# A minibinder against a Marinilabiliaceae ADP-ribosylglycohydrolase

The target is an ADP-ribosylglycohydrolase from Marinilabiliaceae.

Target sequence: MKGAIIGDIIGSAFKTDNTPDTNFQLFKPYSAYTDDTILTLATADSIINQKDQETTLKSWVRAFPKAGYRPAFLEWALSDDSAPYVSKGEGAARRISPIGFAAGSVEEALKEAEKSTKITHNIPERIKAAKAVAASIFICKSAGTKKEIKTFIGQAFDYDFSIKVEDWKNQKITPESDISPVQPALAAFMEASDFEEAIRLAIAIGGPSNTIACITGGLAEAYFKHIPKSITRRALARITPDMQAILTAFDKRYMSYSEQKQEA

Starting binder: MSEPERAIEIGAEAVADWRAAGVNLDDEAALERLEADRKGRLRANGIDDDELADIVNFNLVASKDLSHEQRIEHTRRRYRQVVG

The two are predicted to dock like this:
Amino acid sequence: MKGAIIGDIIGSAFKTDNTPDTNFQLFKPYSAYTDDTILTLATADSIINQKDQETTLKSWVRAFPKAGYRPAFLEWALSDDSAPYVSKGEGAARRISPIGFAAGSVEEALKEAEKSTKITHNIPERIKAAKAVAASIFICKSAGTKKEIKTFIGQAFDYDFSIKVEDWKNQKITPESDISPVQPALAAFMEASDFEEAIRLAIAIGGPSNTIACITGGLAEAYFKHIPKSITRRALARITPDMQAILTAFDKRYMSYSEQKQEA
Amino acid sequence: MSEPERAIEIGAEAVADWRAAGVNLDDEAALERLEADRKGRLRANGIDDDELADIVNFNLVASKDLSHEQRIEHTRRRYRQVVG
């Protein structure tokens, strides 16, 4: 599940300039984890340590309150209120990749994505978005093809795969746009031939570049089963040792590709 | 002292100098200039490894939840986890 974290960190440098060409340097001195990384790690922590996910999300946000949360999300996380809080924001799709990797079936991925999303965003469109990402990651993990993902997601969730990366780029979406990051992220993933290209396409779209790249990174990791070691080292040098420990423990339990056999 | 440990120490000294000069480390343009200066210091000390220079950059990351000292200590611990 490190692909989502790597995508967030690389994409974080482009939030103030969302129109780079595809030939940019992946890392800037200010490339950093954001709230997307914190929430992804909290989700993973709840899974590997069998903790209540709401409590775990709030605990991680309280430990890292300055990671860049939307104000309403931060207010909910700092409160004792258990009710789902808002109709706005990207929902759970940006934190959902651990659920896709941990699932034992597509049905489990869908069920756990809904349960996770309802903690913060009990909204049909946000639940649909999280389900689509979790199911796609499970299909990739299970040696599914891009065609199988298009068929499943197109039928189950009515997503339009005819909209390409170039079309998304021409829409000039911004972080303030009311456009789900899931469809641009799927487009970047579908058009990429490796992990690095997937991230570059996700960022070239513009808009909430860290979130689009976070979702794309999870999909690309699951599908390509390889991330260049230089990219991994540079990105993960920007997280704390305790964050790395959660990532390593999760990947050891749930990652079944050749890169997992080489970890030591 | 190993080359990675020297690189971390040189980077920590650069950041300390910048803080003493009152540089705003939340300013992205300032961080680009400070990174260029840090890389220059590494070369002057015989460290000409761009990947190593980038890996020890954690002490310049603008995480507002970590103190400067926490960032340096985390960089040392993390590098030992990866290299050791």

Every structure and outcome here comes from a computed prediction, not from an assay.

## Helix 3 and its surroundings

The first variant, E35G+F58K+D65S, makes the modelled interaction much weaker. In the starting binder, E35 on helix 2 rests against target P29, and F58 on helix 3 lies over target A237 and R238. The loop residue D65 touches target F64 and K66, hydrogen bonding to the K66 backbone. With all three replaced, the binder cannot be placed reliably. A lysine beside target R238 could be repelled, and glycine leaves nothing to cover the proline, but this variant cannot separate those effects.

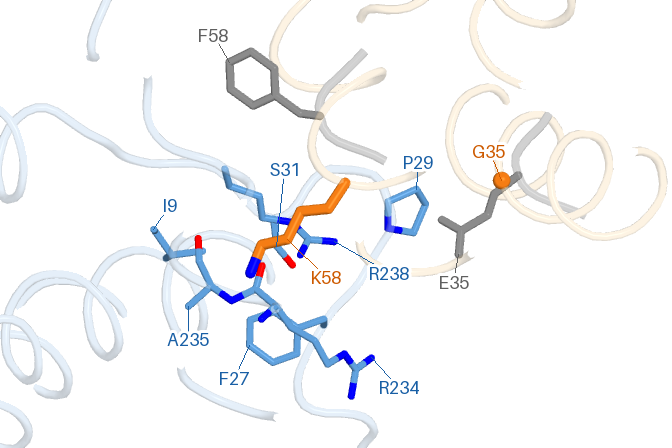
F58K and E35G are laid onto the earlier pose near target P29, R234 and R238, with old side chains gray, new ones orange and target residues blue. Only one of the repeated predictions is pictured each time, with dashes for its possible hydrogen bonds; the discussion ignores those that don't recur across predictions.

D65N, made alone in the starting design, is predicted to improve binding. The aspartate touches target F64 and K66, whereas the neutral asparagine, much the same size, has no lasting partner on the target. The contacts therefore do not explain the gain. D65N is carried forward, and this design becomes the incumbent, the best so far.

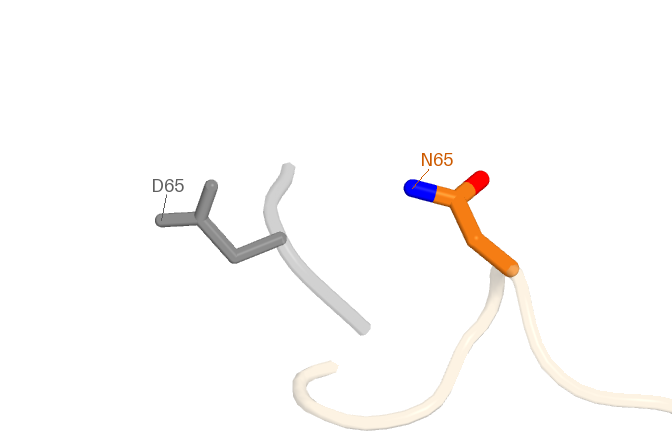
D65N is shown with the old binder laid onto the new pose and no target residue near enough to draw.

With I55F on helix 3, the predicted effect is negative. Isoleucine fits against target R233, R234 and A237, while phenylalanine keeps only A237. The surroundings shift too: binder L31 leaves target P29, binder E51 stops packing against target R233, and binder R78 moves a hydrogen bond from the backbone of target L236 to that of A237. Binder D54 gains a salt bridge to target R238, evidently without compensating. The ring is probably too bulky for a place where two helices meet closely, and I55 stays.

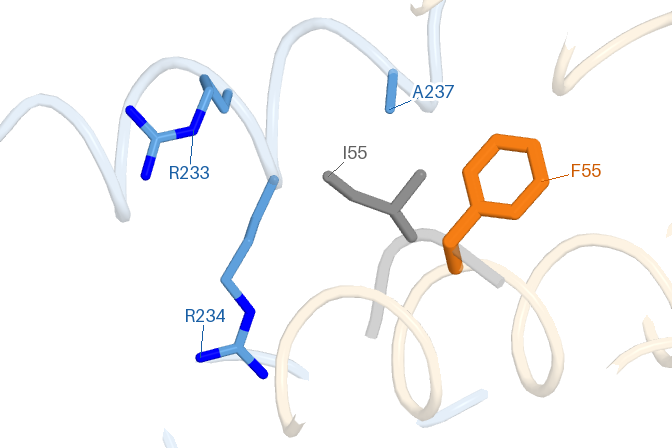
I55F is shown beside target R233, R234 and A237.

## Helices 2 and 4

L31M+D50N+V83L is predicted to impair binding severely. On helix 2, L31 spans target P29 and Y30, but methionine reaches only the proline. On helix 3, D50 just grazes target R234 and asparagine makes no persistent contact, while position 83 on helix 4 meets target R233 as either valine or leucine. Poorer cover of the tyrosine or the loss of a negative charge near the target's arginines could contribute, though neither is isolated. All three substitutions are dropped.

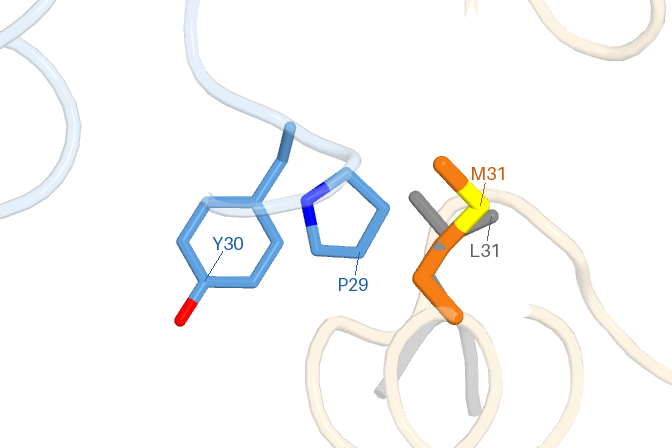
L31M is shown with target P29 and Y30.

The modelled interaction gets much weaker with E28A on helix 2. The glutamate forms a salt bridge with target K15 and lies against target Y30. Alanine is too short to do either, and binder L31 also loses touch with Y30. From this variant alone, either the charge or the reach of the side chain could be what matters. The incumbent stands.

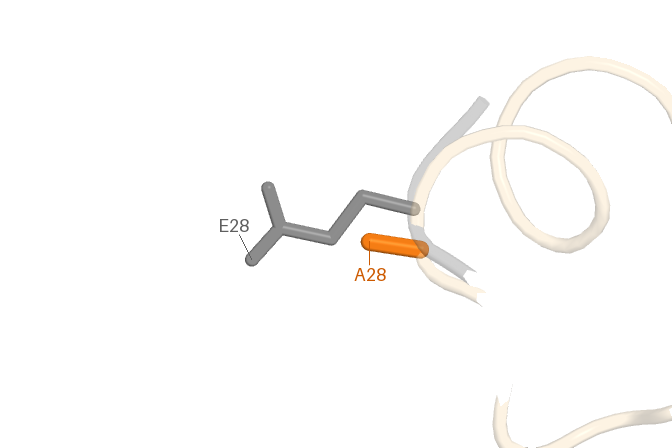
E28A is shown with the old binder laid onto the new pose and no target residue within drawing range.

Q81L+V82Y, both on helix 4, has a strongly negative predicted effect. Q81 only brushes target P241 and Q244, and leucine settles against P241. V82 sits against target R233 and A237, whereas tyrosine meets L236 and A237. Binder R78 meanwhile loses target P241 and trades its hydrogen bond to the target L236 backbone for one to A237, the same switch seen with I55F. Extra bulk may be pushing the binder out of position, although neither substitution can be blamed alone. Neither is kept.

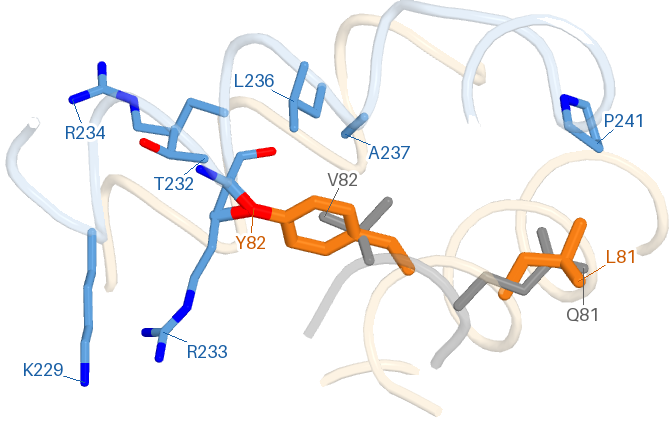
V82Y and Q81L are shown among target R233, L236, A237 and P241.

Back on helix 2, E28K makes the modelled interaction stronger. The salt bridge to target K15 disappears, as does the contact between binder L31 and target Y30, but the lysine itself still lies against Y30. Alanine suffers those same two losses and cannot reach the ring. Taken together, the variants suggest that this position needs a side chain long enough to lay its methylene groups on the tyrosine, and that a negative charge is dispensable. E28K joins D65N in the incumbent.

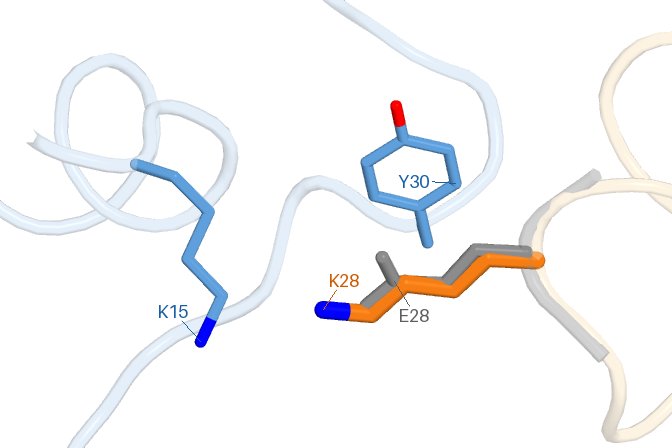
E28K is shown with target K15 and Y30.

K28V+D54G+R78K, spread over binder helices 2, 3 and 4, is predicted to impair binding greatly. In the incumbent, binder K28 covers target Y30, and binder D54 forms salt bridges with target R234 and R238. Binder R78 hydrogen bonds to the backbone of target L236 and I239 while leaning on P241. The variant has no dependable pose to compare. Valine is short, glycine has no charge, and lysine lacks the broad, planar set of hydrogen bond donors that arginine offers, so any of the three could be costly. They are discarded together.

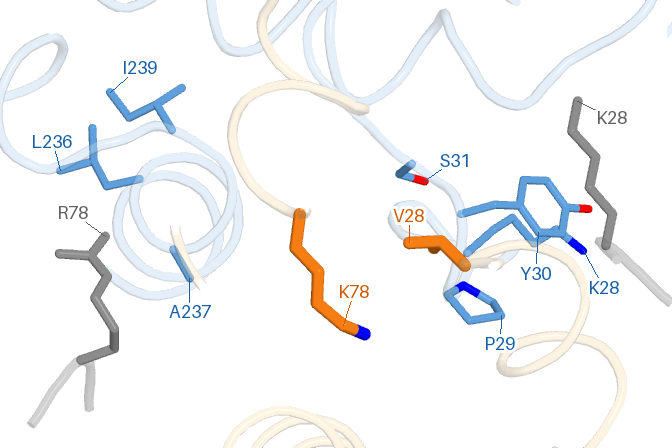
R78K and K28V are laid onto the earlier pose near target Y30, L236, A237 and I239.

For L31R+R78F, the predicted effect is large and negative. The incumbent has L31 against target P29 and R78 bonded to the backbone of target L236 and I239, but the variant's placement is too uncertain to assign contacts. Phenylalanine cannot donate those hydrogen bonds, and arginine at 31 brings a charge to a nonpolar contact. Both variants that replace R78 fare badly, which hints at its importance, though each carries other changes. L31 and R78 remain.

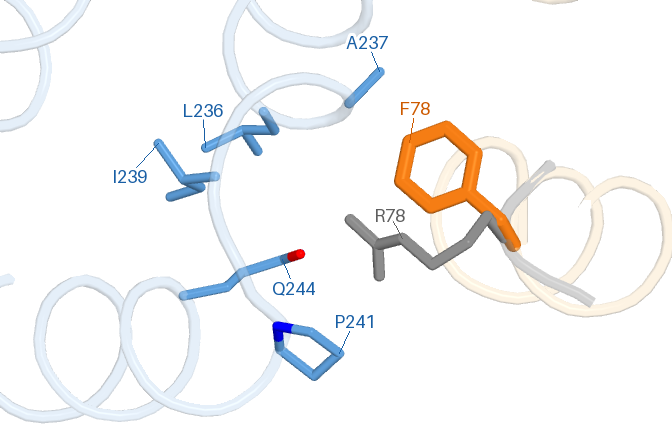
R78F is laid onto the earlier pose beside target L236, I239, P241 and Q244.

## Around target R234, A237 and R238

D54T on helix 3 leaves the modelled interaction far weaker. The aspartate lies against target R234 and pairs with both R234 and R238, and with threonine no convincing bound arrangement emerges. Here a single substitution is responsible. The likeliest reading is that the two arginines need a carboxylate facing them, which would also fit the variant containing D54G. Threonine's branched side chain may suit the helix poorly as well. D54 is retained.

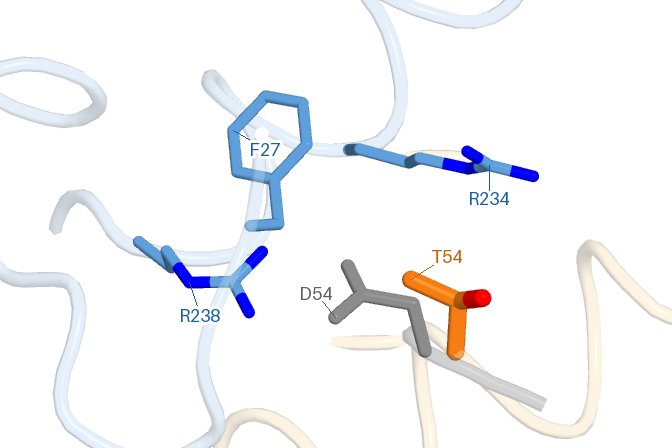
D54T is shown with target F27, R234 and R238.

E35D+F58N is predicted to impair binding. At position 35, the shorter aspartate still touches target P29 but loses the glutamate's hydrogen bond to target Q25. At 58, asparagine keeps the contacts with target A237 and R238 and even adds a hydrogen bond to the A237 backbone. That bond apparently does not repay the lost reach at 35, the lost aromatic surface at 58, or both. The incumbent is unchanged.

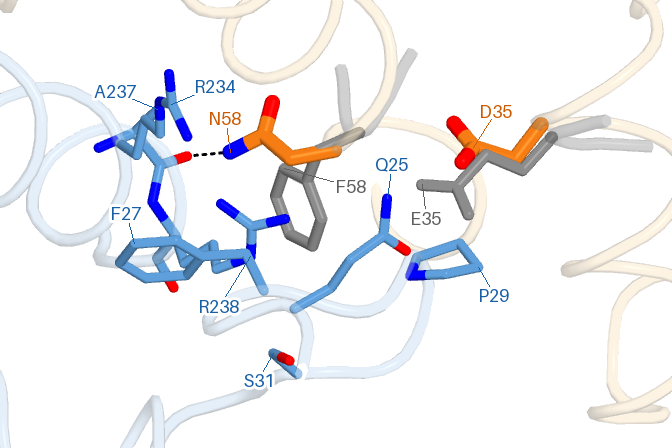
F58N and E35D are shown with target Q25, P29, A237 and R238.

The predicted effect of R19L+V82I is positive. Position 19 on helix 1 makes no stable contact with the target before or after. On helix 4, isoleucine keeps valine's contacts with target R233 and A237 and adds L236. Binder R78 and the backbone of binder Q81 both gain hydrogen bonds to target Q244, while binder I55 loses target R234. One extra carbon plausibly fills the space better than the earlier tyrosine, but an indirect contribution from R19L cannot be excluded. Both substitutions enter the incumbent.

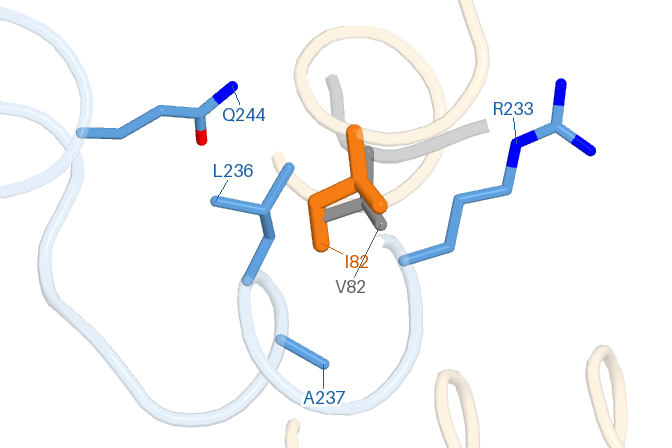
V82I is shown among target R233, L236, A237 and Q244.

## Helix 1 and the polar contacts of helices 2 and 3

E9L on helix 1 leaves predicted binding essentially unchanged. Neither glutamate nor leucine engages the target consistently, which fits the neutral result. Elsewhere, the hydrogen bond from binder E35 to target Q25 disappears at no evident cost, suggesting that this bond contributes little by itself. E9L is not carried forward.

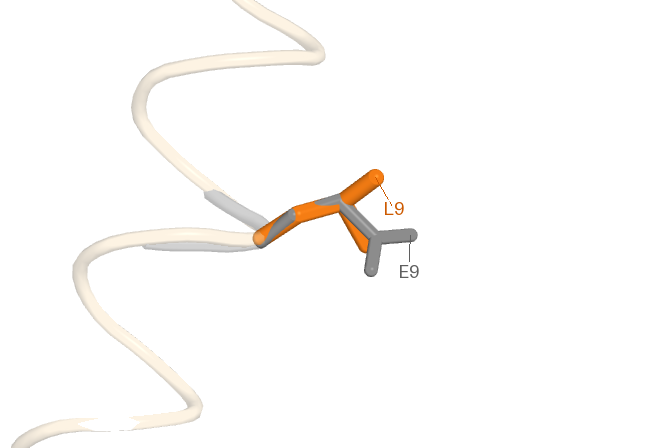
E9L is shown with no target residue close enough to draw.

With E35G alone, the modelled interaction becomes much weaker. Glycine gives up both the hydrogen bond to target Q25 and the packing against target P29, and binder L31, one turn away on helix 2, also comes off P29. Since the Q25 bond appears expendable, the damage more likely comes from uncovering the proline or from glycine loosening the helix. This substitution could account for much of the first variant's result, without clearing the other two. E35 stays.

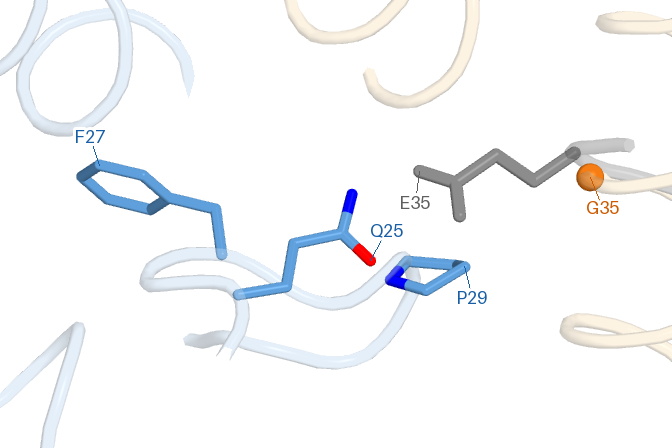
E35G is shown beside target Q25, F27 and P29.

R38L+G40A+N59Q is predicted to improve binding. Positions 38 and 40 on helix 2 have no sustained target contact in either form. On helix 3, N59 hardly reaches target A237, whereas glutamine, one methylene longer, hydrogen bonds to its backbone. Binder I55 regains target R234, and binder D54 loses its salt bridge to that arginine while keeping the one to R238. The new hydrogen bond is an attractive explanation, but alanine in place of glycine may also steady helix 2, so the credit cannot be divided. All three are kept.

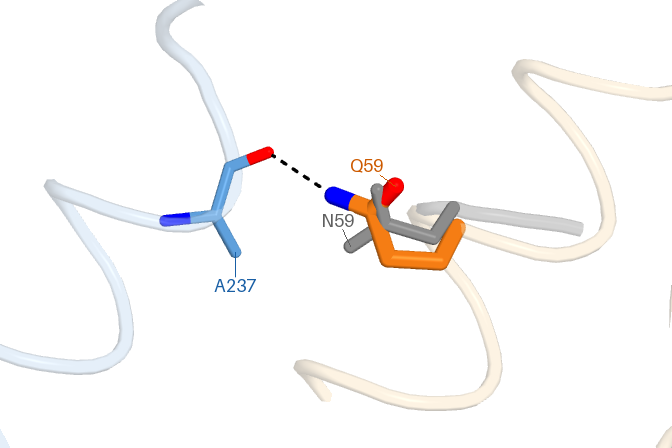
N59Q is shown with target A237.

E51A on helix 3 has a roughly neutral predicted effect. The glutamate touches target S230 and R233, with a hydrogen bond to the first and a salt bridge to the second. Alanine forfeits both bonds and sits against target S230 and R234. At the same time, binder D54 recovers its salt bridge with target R234, and binder Q81 meets target P241. Those gains may offset the losses, or the glutamate's bonds may be worth little in competition with water. The incumbent keeps E51.

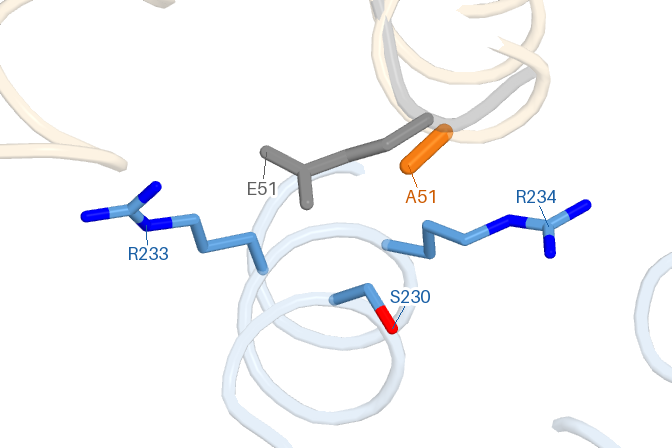
E51A is shown with target S230, R233 and R234.

## The whole interface

The best design of the run carries R19L+E28K+R38L+G40A+N59Q+D65N+V82I. Its modelled interaction is much stronger than that of the starting binder, and its interface is predicted with confidence.

Final binder: MSEPERAIEIGAEAVADWLAAGVNLDDKAALERLEADLKARLRANGIDDDELADIVNFQLVASKNLSHEQRIEHTRRRYRQIVG

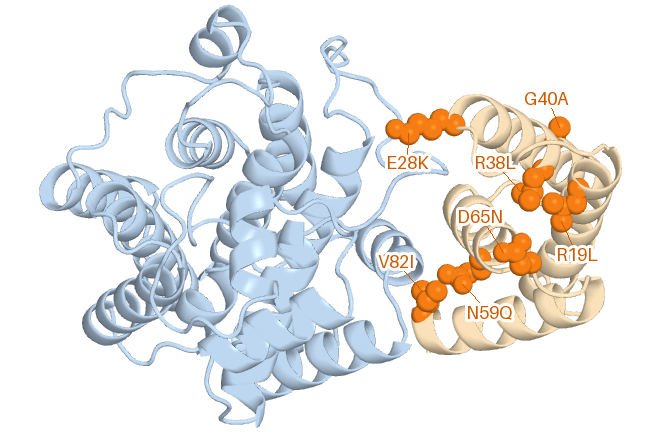
The whole final complex is shown with the target pale blue, the binder pale orange and the side chains that differ from the start as orange spheres.

The predictions favor a binder that holds two patches of this target together. At the target loop bearing P29 and Y30, they favor side chains on binder helix 2 with enough length to cover the two rings. Lysine at 28 does better than glutamate, and glutamate far better than alanine. Binder L31 and E35 cover the proline, while binder E32, never varied, touches both rings and hydrogen bonds to the tyrosine.

Along target S230 to Q244, they favor aspartate at binder position 54, facing target R234 and R238, with hydrophobic residues around target A237: isoleucine at 55 and, on less direct evidence, phenylalanine at 58 and isoleucine at 82. Long hydrogen bond donors, binder Q59 and R78, reach the target backbone, though neither is tested alone. Binder positions 9 and 51 tolerate the substitutions tried.

The changes the predictions most clearly disfavor are cutting back the side chain at binder position 28 or 35, replacing the carboxylate at 54, and putting an aromatic ring at 55. Combined variants also caution against tyrosine at 82 and against replacing L31, F58 or R78.